The surface this nanobody covers, on a DUF3293 domain-containing protein from Deinococcus, combines a loop bearing proline and tryptophan, a largely polar neighbouring loop, and hydrophobic strand residues bordered by an arginine.

Target sequence: MAFRAAVYGPPGWRFTLEPVRHGRPPWAPGGEAWAIVTAWNPAGQPQAEAENRAASAELDRALRALGRPARPVVNGSAPWEEEARLISGLDLTGAAALGRRFRQRAVLWGRGGRVALVWLEGGIVRTERSWVRRSGTPD

Starting nanobody: EVQLVESGGGLVQPGRSLTLSCAASGFAVSKFSTGWYRQAPGKQRELVAAIIGTELHYADSVKGRFTISRDNAKNSIYLQMNSLRPEDTALYYCAAKRGGIFNEMYWGQGTQVTVSS

Folding the sequences together gives this model.
């Protein structure tokens, strides 16, 4: 069965992960480091909306404590959407630590248009390299 | 191995009811978001109903007529379809999604529902 590609990013610039290079996202035009982290559904297990809202509030507190600019974004498409944060200036180690704190199976970490799925299960950080591609952009 | 096997499709007259079943194996349905999609000839696959955490979601076209449910002991998902219409004719797929940043969506092979006189 075919799977639909996951969609990420802020309103106005939704993107997918692709195996070939495309342009850079507007939040990293100079190759800046960035991350997308959700606090929703720890361990990948669905939970009630109130619990997810509380988890997002905790993530926001952690980001303020780290002094990292962040903006709200959404992972996925309705009804499977998960609230997330696009975080500026976070290095790979920081992104991994934040994902582990919120019991996430993985986070996104990127530099410019290059992005990795950063696997956090099993105590070993593993990365799967991809490139951002704005959704709806012709090949 | 994650598997989803749909059953219960068939030919029914308009206004009648039908119950679809989806037997899951390789995972616990309580730990995934689950749902039903359908694809009519010449149309895109569309969401019919989903269970996400404790919340139920329905497409506008089926609200009040269809009910999704889950039986954790039988590891199964159901779609009760009442007041069936010819427009409900489609191949119905059971689907499951694990939460998180990945697009880990699993599909069954589908069961045909045909609503015709």
């Amino acid at each position: 069965m075919a799977f639909r590609a996951a969609v990420y990013g802020p309103p106005g610039w939704r993107f997918t992960l692709e195996p070939v290079r495309h342009g850079r996202p507007p939040w990293a035009p100079g190759g800046e480091a960035w991350a997308i982290v959700t606090a929703w559904n720890p361990a990948g297990q669905p939970q009630a909306e109130a619990e997810n809202r509380a988890a997002s509030a905790e993530l926001d507190r952690a980001l303020r404590a780290l002094g990292r600019p962040a903006r709200p974004v959404v992972n996925g498409s309705a009804p499977w959407e998960e609230e997330a944060r696009l975080i500026s200036g976070l290095d790979l180690t920081g992104a991994a630590a934040l994902g582990r704190r919120f019991r996430q199976r993985a986070v996104l970490w990127g530099r410019g248009g290059r992005v990795a799925l950063v696997w956090l299960e099993g105590g070993i950080v593993r990365t799967e390299r991809s490139w951002v591609r704005r959704s709806g952009t012709p090949d | 191995e994650v598997q989803l096997v749909e059953s219960g499709g068939g030919l029914v007259q308009p206004g009648r009811s039908l119950t679809l079943s989806c037997a899951a194996s390789g995972f616990a349905v309580s730990k995934f978001s689950t749902g039903w999609y359908r694809q009519a000839p010449g149309k895109q696959r569309e969401l019919v109903a989903a269970i996400i955490g404790t919340e139920l979601h329905y497409a506008d076209s089926v609200k009040g007529r269809f009910t999704i449910s889950r039986d954790n002991a039988k590891n199964s998902i159901y779609l009760q379809m009442n007041s069936l219409r010819p427009e409900d004719t489609a191949l119905y797929y059971c689907a499951a999604k694990r939460g998180g940043i990945f697009n880990e969506m699993y599909w069954g092979q589908g069961t045909q529902v045909t609503v015709s006189s």

Residues are numbered sequentially along each chain, and all substitutions are in the binder. Every structure and every change in binding here comes from computation, not from measurement.

## Trial 1

Q: What do p.Phe32Tyr in CDR1, p.Ala50Met in CDR2 and p.Gly99Asp in CDR3 do together?

A: The variant underperforms the start in silico. Originally, binder Phe32 grazes target Pro46, Ala50 rests on target Trp80, and Gly99 shares a backbone hydrogen bond with target Gly44. The variant cannot be placed reliably, so the cause is unresolved.

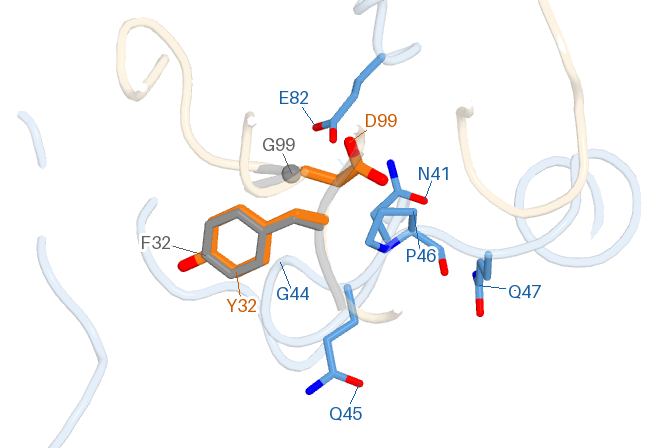
Substitutions p.Gly99Asp and p.Phe32Tyr are overlaid on the earlier pose, with old side chains gray, new ones orange, and target residues, including Gly44, Pro46 and Glu82, blue. Each close-up shows one of several predicted models, with close polar atoms joined by dashes; the description keeps to bonds found in a majority of the models.

## Trial 2

Q: How does p.Thr54Phe in CDR2 fare?

A: It is predicted to bind worse. Threonine only brushes target Ala48, and phenylalanine leaves the binding arrangement uncertain. This edge may not suit a large ring.

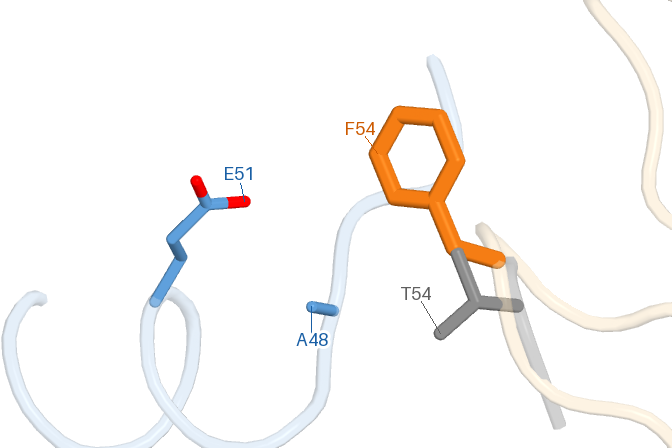
Substitution p.Thr54Phe appears with target Ala48 and Glu51.

## Trial 3

Q: What follows from p.Ser33Thr in CDR1 with p.Arg98Ser and p.Glu104Asp in CDR3?

A: The predicted effect is negative. Beforehand, binder Ser33 touches target Trp80, Arg98 hydrogen-bonds to the target's Ala43 backbone, and Glu104 forms a salt bridge with target Arg105. Shorter CDR3 side chains may fall out of reach, but no dependable model shows which substitution matters.

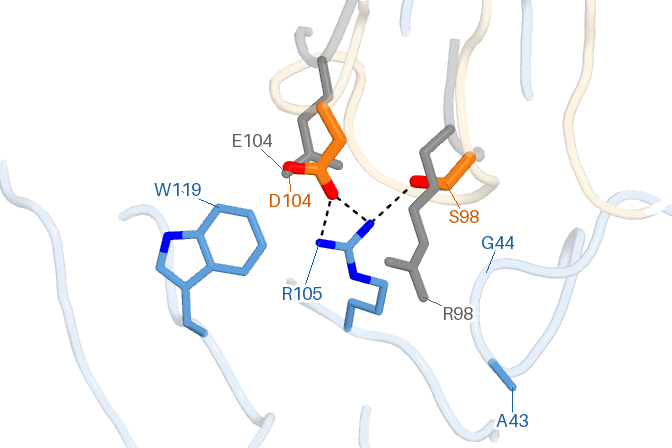
Substitutions p.Arg98Ser and p.Glu104Asp appear with target Ala43 and Arg105.

## Trial 4

Q: What does p.Gly99Met do in CDR3?

A: It is predicted to strengthen binding and is kept. The backbone hydrogen bond to target Gly44 survives, while the new side chain nestles among target Asn41, Gly44, Pro46, Trp80 and Glu82. Flexible methionine probably fills space that glycine leaves empty.

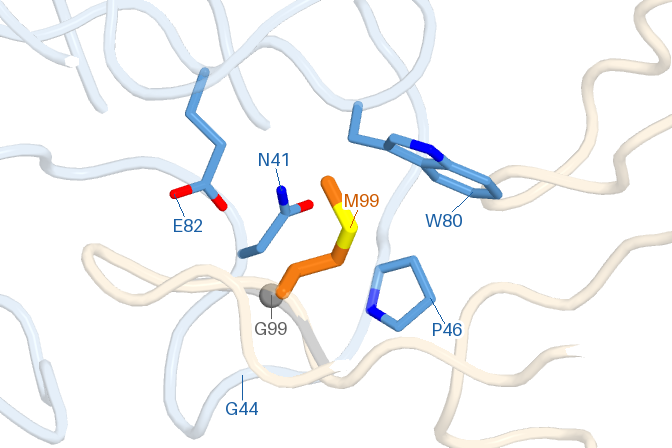
Substitution p.Gly99Met is shown among target Asn41, Gly44, Pro46, Trp80 and Glu82.

## Trial 5

Q: What comes of p.Gly53Ala in CDR2?

A: It is far superior by the score and is carried forward. Glycine hardly reaches target Pro46 and Gln47, whereas alanine sits against both, and binder His57 regains contact with target Pro79. The methyl group may both fill a gap and steady the loop.

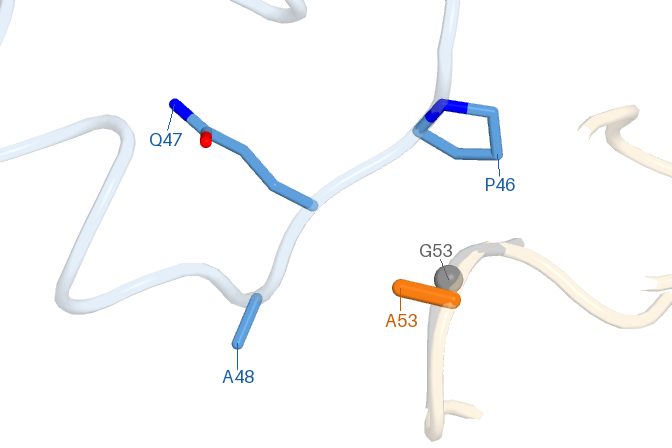
Substitution p.Gly53Ala appears with target Pro46 and Gln47.

## Trial 6

Q: How do p.Lys31Arg in CDR1 and p.Asn103Gly and p.Met105Phe in CDR3 fare together?

A: They are predicted to weaken binding. Binder position 31 loosens its contact with target Gln45, and 103 leaves target Arg4 and Ala6, although 105 stays against target Trp80. Contacts with target Pro79 and Phe3 also disappear elsewhere. No single substitution can be blamed.

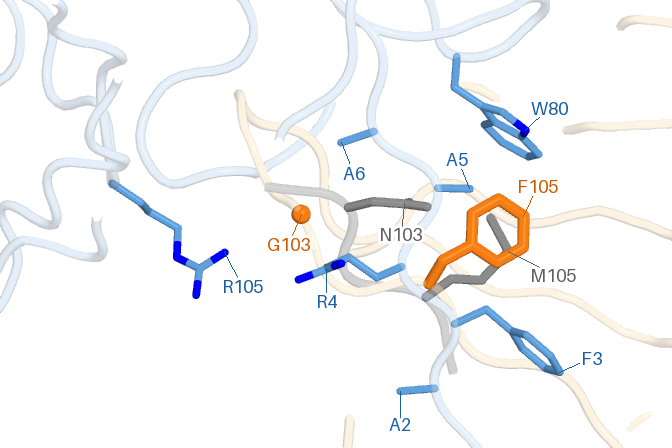
Substitutions p.Met105Phe and p.Asn103Gly appear with target Arg4, Ala6 and Trp80.

## Trial 7

Q: What is the effect of p.Thr34Val in CDR1?

A: Predicted binding is essentially unchanged, so threonine stays. These similarly sized residues both merely skim target Trp80, suggesting that the hydroxyl matters little.

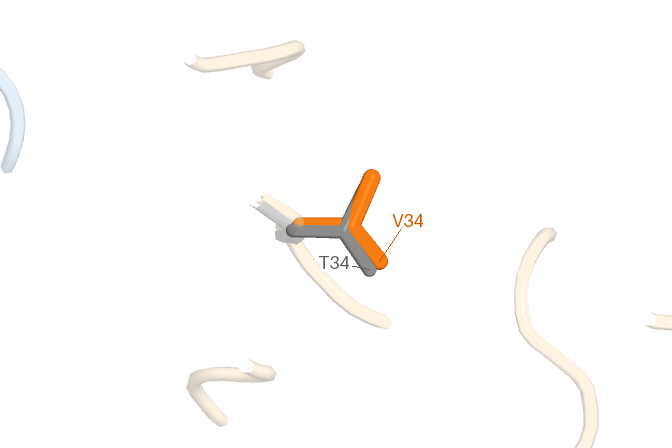
Substitution p.Thr34Val is shown with no target residue near enough to draw.

## Trial 8

Q: What happens with p.Phe102Gly in CDR3?

A: It outperforms the best design so far in silico and is kept. The ring's contacts with target Phe3, Leu117 and Trp119 give way to a backbone hydrogen bond with target Tyr8. Binder Ile101 loses its own bond to that tyrosine but reaches target Ile36, and binder Trp107 meets target Phe3. Glycine may let the loop settle more comfortably.

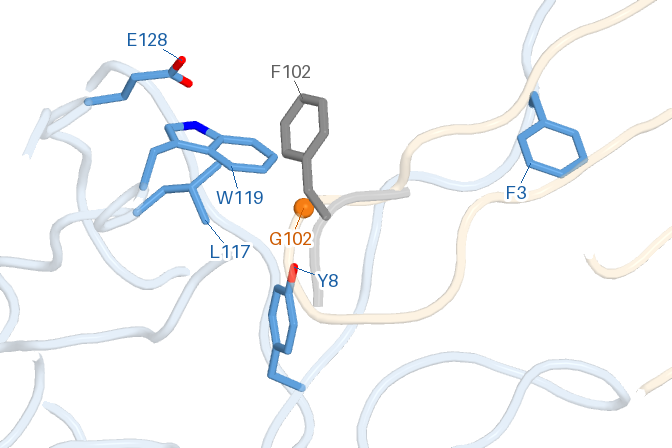
Substitution p.Phe102Gly appears with target Phe3, Tyr8, Leu117 and Trp119.

## Trial 9

Q: How does p.Gly102Lys fare at the same position?

A: It is predicted to bind far worse. Glycine bonds to target Tyr8, whereas lysine yields no trustworthy complex. A long, charged chain plausibly fits poorly beside this hydrophobic patch.

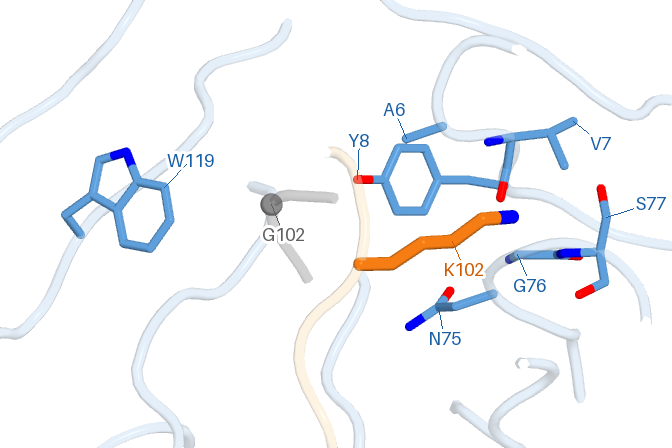
Substitution p.Gly102Lys is overlaid on the earlier pose near target Tyr8 and Trp119.

## Trial 10

Q: What does p.Glu55Lys do in CDR2?

A: The predicted effect is about neutral, and glutamate stays. A like-charge pairing with target Glu49 becomes a salt bridge, so the contacts do not explain the result. Water may screen these charges.

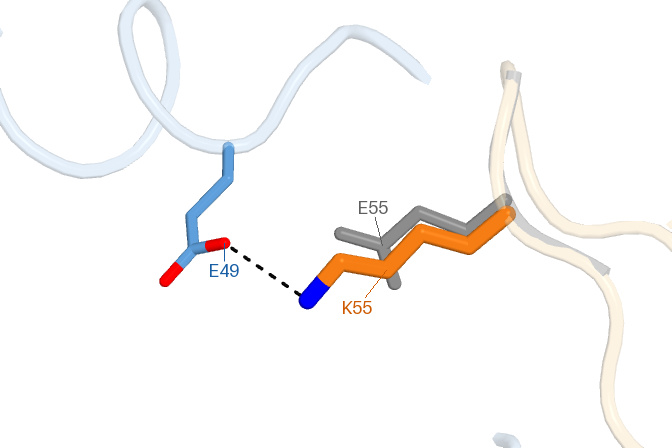
Substitution p.Glu55Lys appears with target Glu49.

## Trial 11

Q: What follows from p.Gly35Glu in CDR1?

A: The variant is far inferior by the score. Glycine lies just within reach of target Trp80, and with glutamate the binder has no reliable placement. There is probably little room for bulk or charge beside that ring.

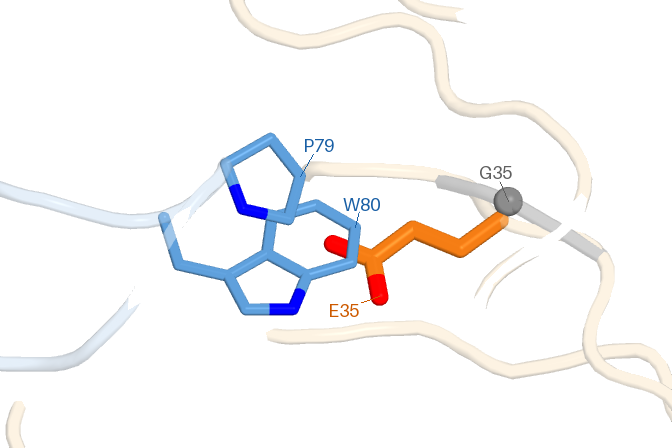
Substitution p.Gly35Glu is overlaid on the earlier pose near target Pro79 and Trp80.

## Trial 12

Q: How does p.Ile52Leu in CDR2 combine with p.Met99Tyr and p.Gly102Tyr in CDR3?

A: The predicted effect is strongly negative. Binder Leu52 loses target Pro79, Tyr99 keeps methionine's partners, and Tyr102 meets target Phe3, Leu117 and Trp119 while hydrogen-bonding to target Arg105. Elsewhere, binder Tyr37 and Met105 lose their packing against target Trp80, and binder Gly100 its bond to target Glu82. The added bulk may collectively unseat the interface.

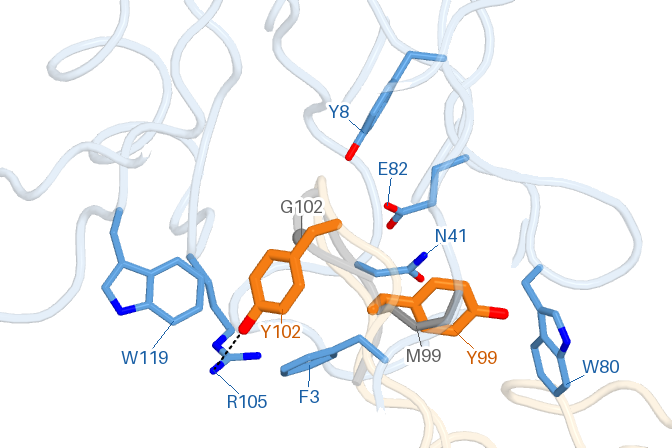
Substitutions p.Met99Tyr and p.Gly102Tyr appear with target Trp80, Glu82, Arg105 and Trp119.

## Trial 13

Q: What comes of p.Asn103Arg in CDR3?

A: It underperforms in silico. Asparagine rests against target Ala6, while arginine only grazes target Arg4, Ala5 and Ala6. Its length, or its charge near another arginine, may be responsible.

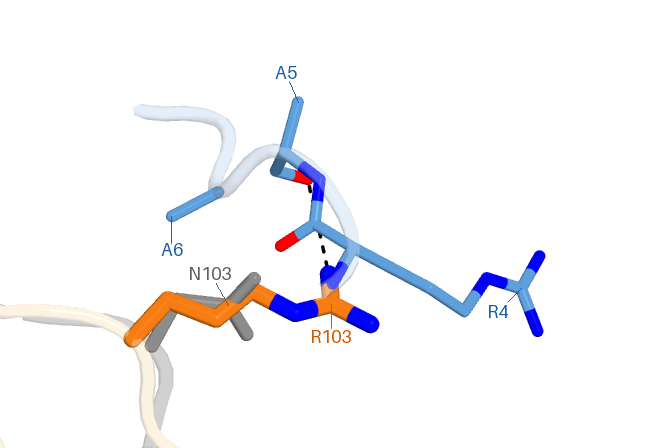
Substitution p.Asn103Arg appears with target Arg4, Ala5 and Ala6.

## Trial 14

Q: What happens with p.Ala53Ile in CDR2?

A: It is predicted to weaken binding greatly. Both residues contact target Pro46 and Gln47, so the partners offer no explanation. Since alanine also surpasses glycine, the space probably suits just a methyl group.

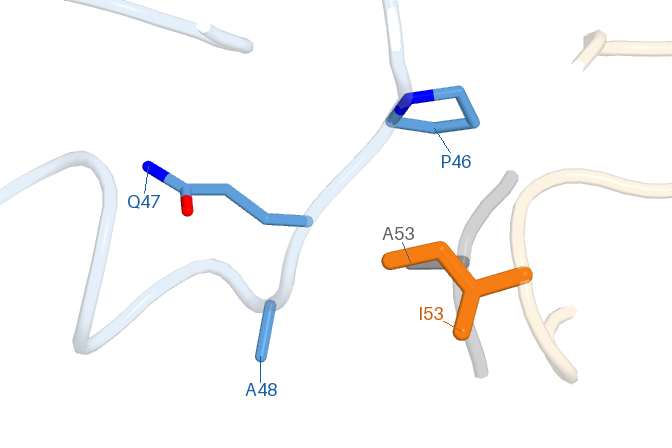
Substitution p.Ala53Ile appears with target Pro46 and Gln47.

## Trial 15

Q: How does p.Gly102Leu in CDR3 fare?

A: It is inferior by the score. Leucine lies against target Leu117 and Trp119, and the bond to target Tyr8 returns to binder Ile101. This resembles the phenylalanine arrangement, suggesting that loop fit outweighs hydrophobic contact here.

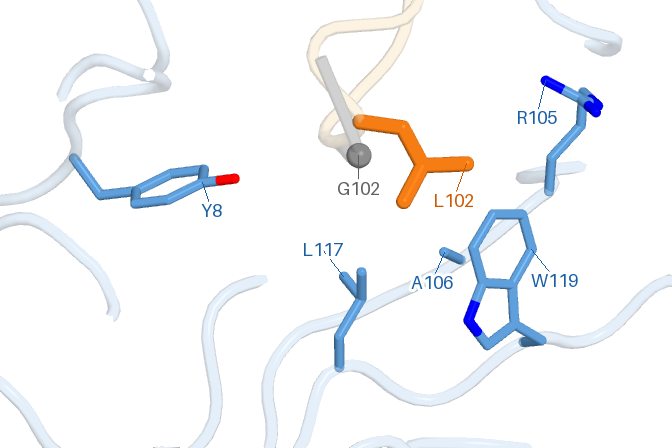
Substitution p.Gly102Leu appears with target Tyr8, Leu117 and Trp119.

## Trial 16

Q: What do p.Thr34Val in CDR1, p.Ile52Val in CDR2 and p.Asn103Gly in CDR3 do together?

A: The variant is predicted to bind better, and all three are kept. Binder position 34 still skims target Trp80, and 52 keeps that tryptophan but loses target Pro79. Position 103 trades target Ala6 for faint contact with target Arg4 and Arg105. These contacts do not explain the gain, and only p.Thr34Val has a trial of its own, roughly neutral in an earlier design.

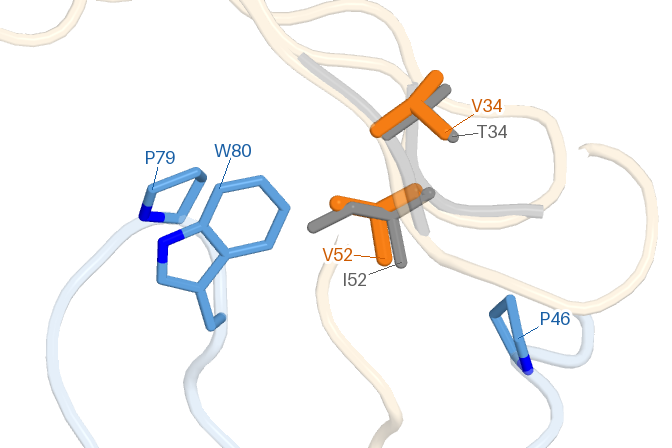
Substitutions p.Ile52Val and p.Thr34Val appear with target Pro46, Pro79 and Trp80.

## What the predictions favor

The best design overall carries p.Thr34Val, p.Ile52Val, p.Gly53Ala, p.Gly99Met, p.Phe102Gly and p.Asn103Gly, and is predicted to bind far better than the start.

Final nanobody: EVQLVESGGGLVQPGRSLTLSCAASGFAVSKFSVGWYRQAPGKQRELVAAIVATELHYADSVKGRFTISRDNAKNSIYLQMNSLRPEDTALYYCAAKRMGIGGEMYWGQGTQVTVSS

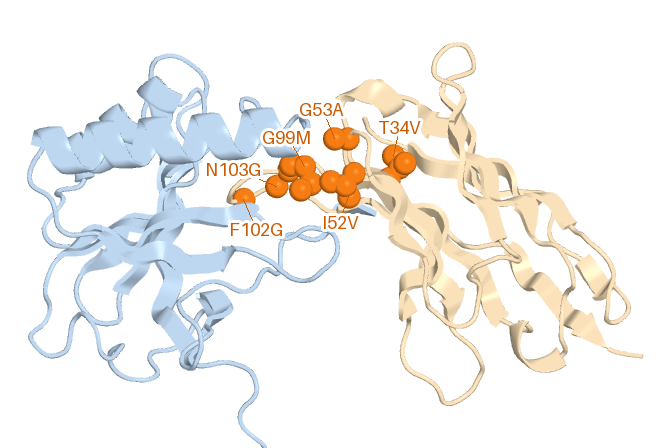
The final complex shows the target in pale blue, the binder in pale orange, and side chains differing from the start as orange spheres.

The modelled interface centres on target Trp80, surrounded by binder Ser33, Tyr37, Ala50, Val52, Lys97, Met99 and Met105. Binder Ile101 occupies a hydrophobic patch including target Tyr8, Ile36 and Leu108, while binder Glu104 pairs with target Arg105.

Within the binder, the predictions favor a flexible, nonpolar methionine at 99, a small alanine at 53, and glycine at 35 and 102. Valine at 34 and 52 and glycine at 103 are supported only as a group, and a salt bridge from 55 brings no clear benefit. The predictions disfavor glutamate at 35, bulk at 53 or 54, large side chains at 102, and arginine at 103.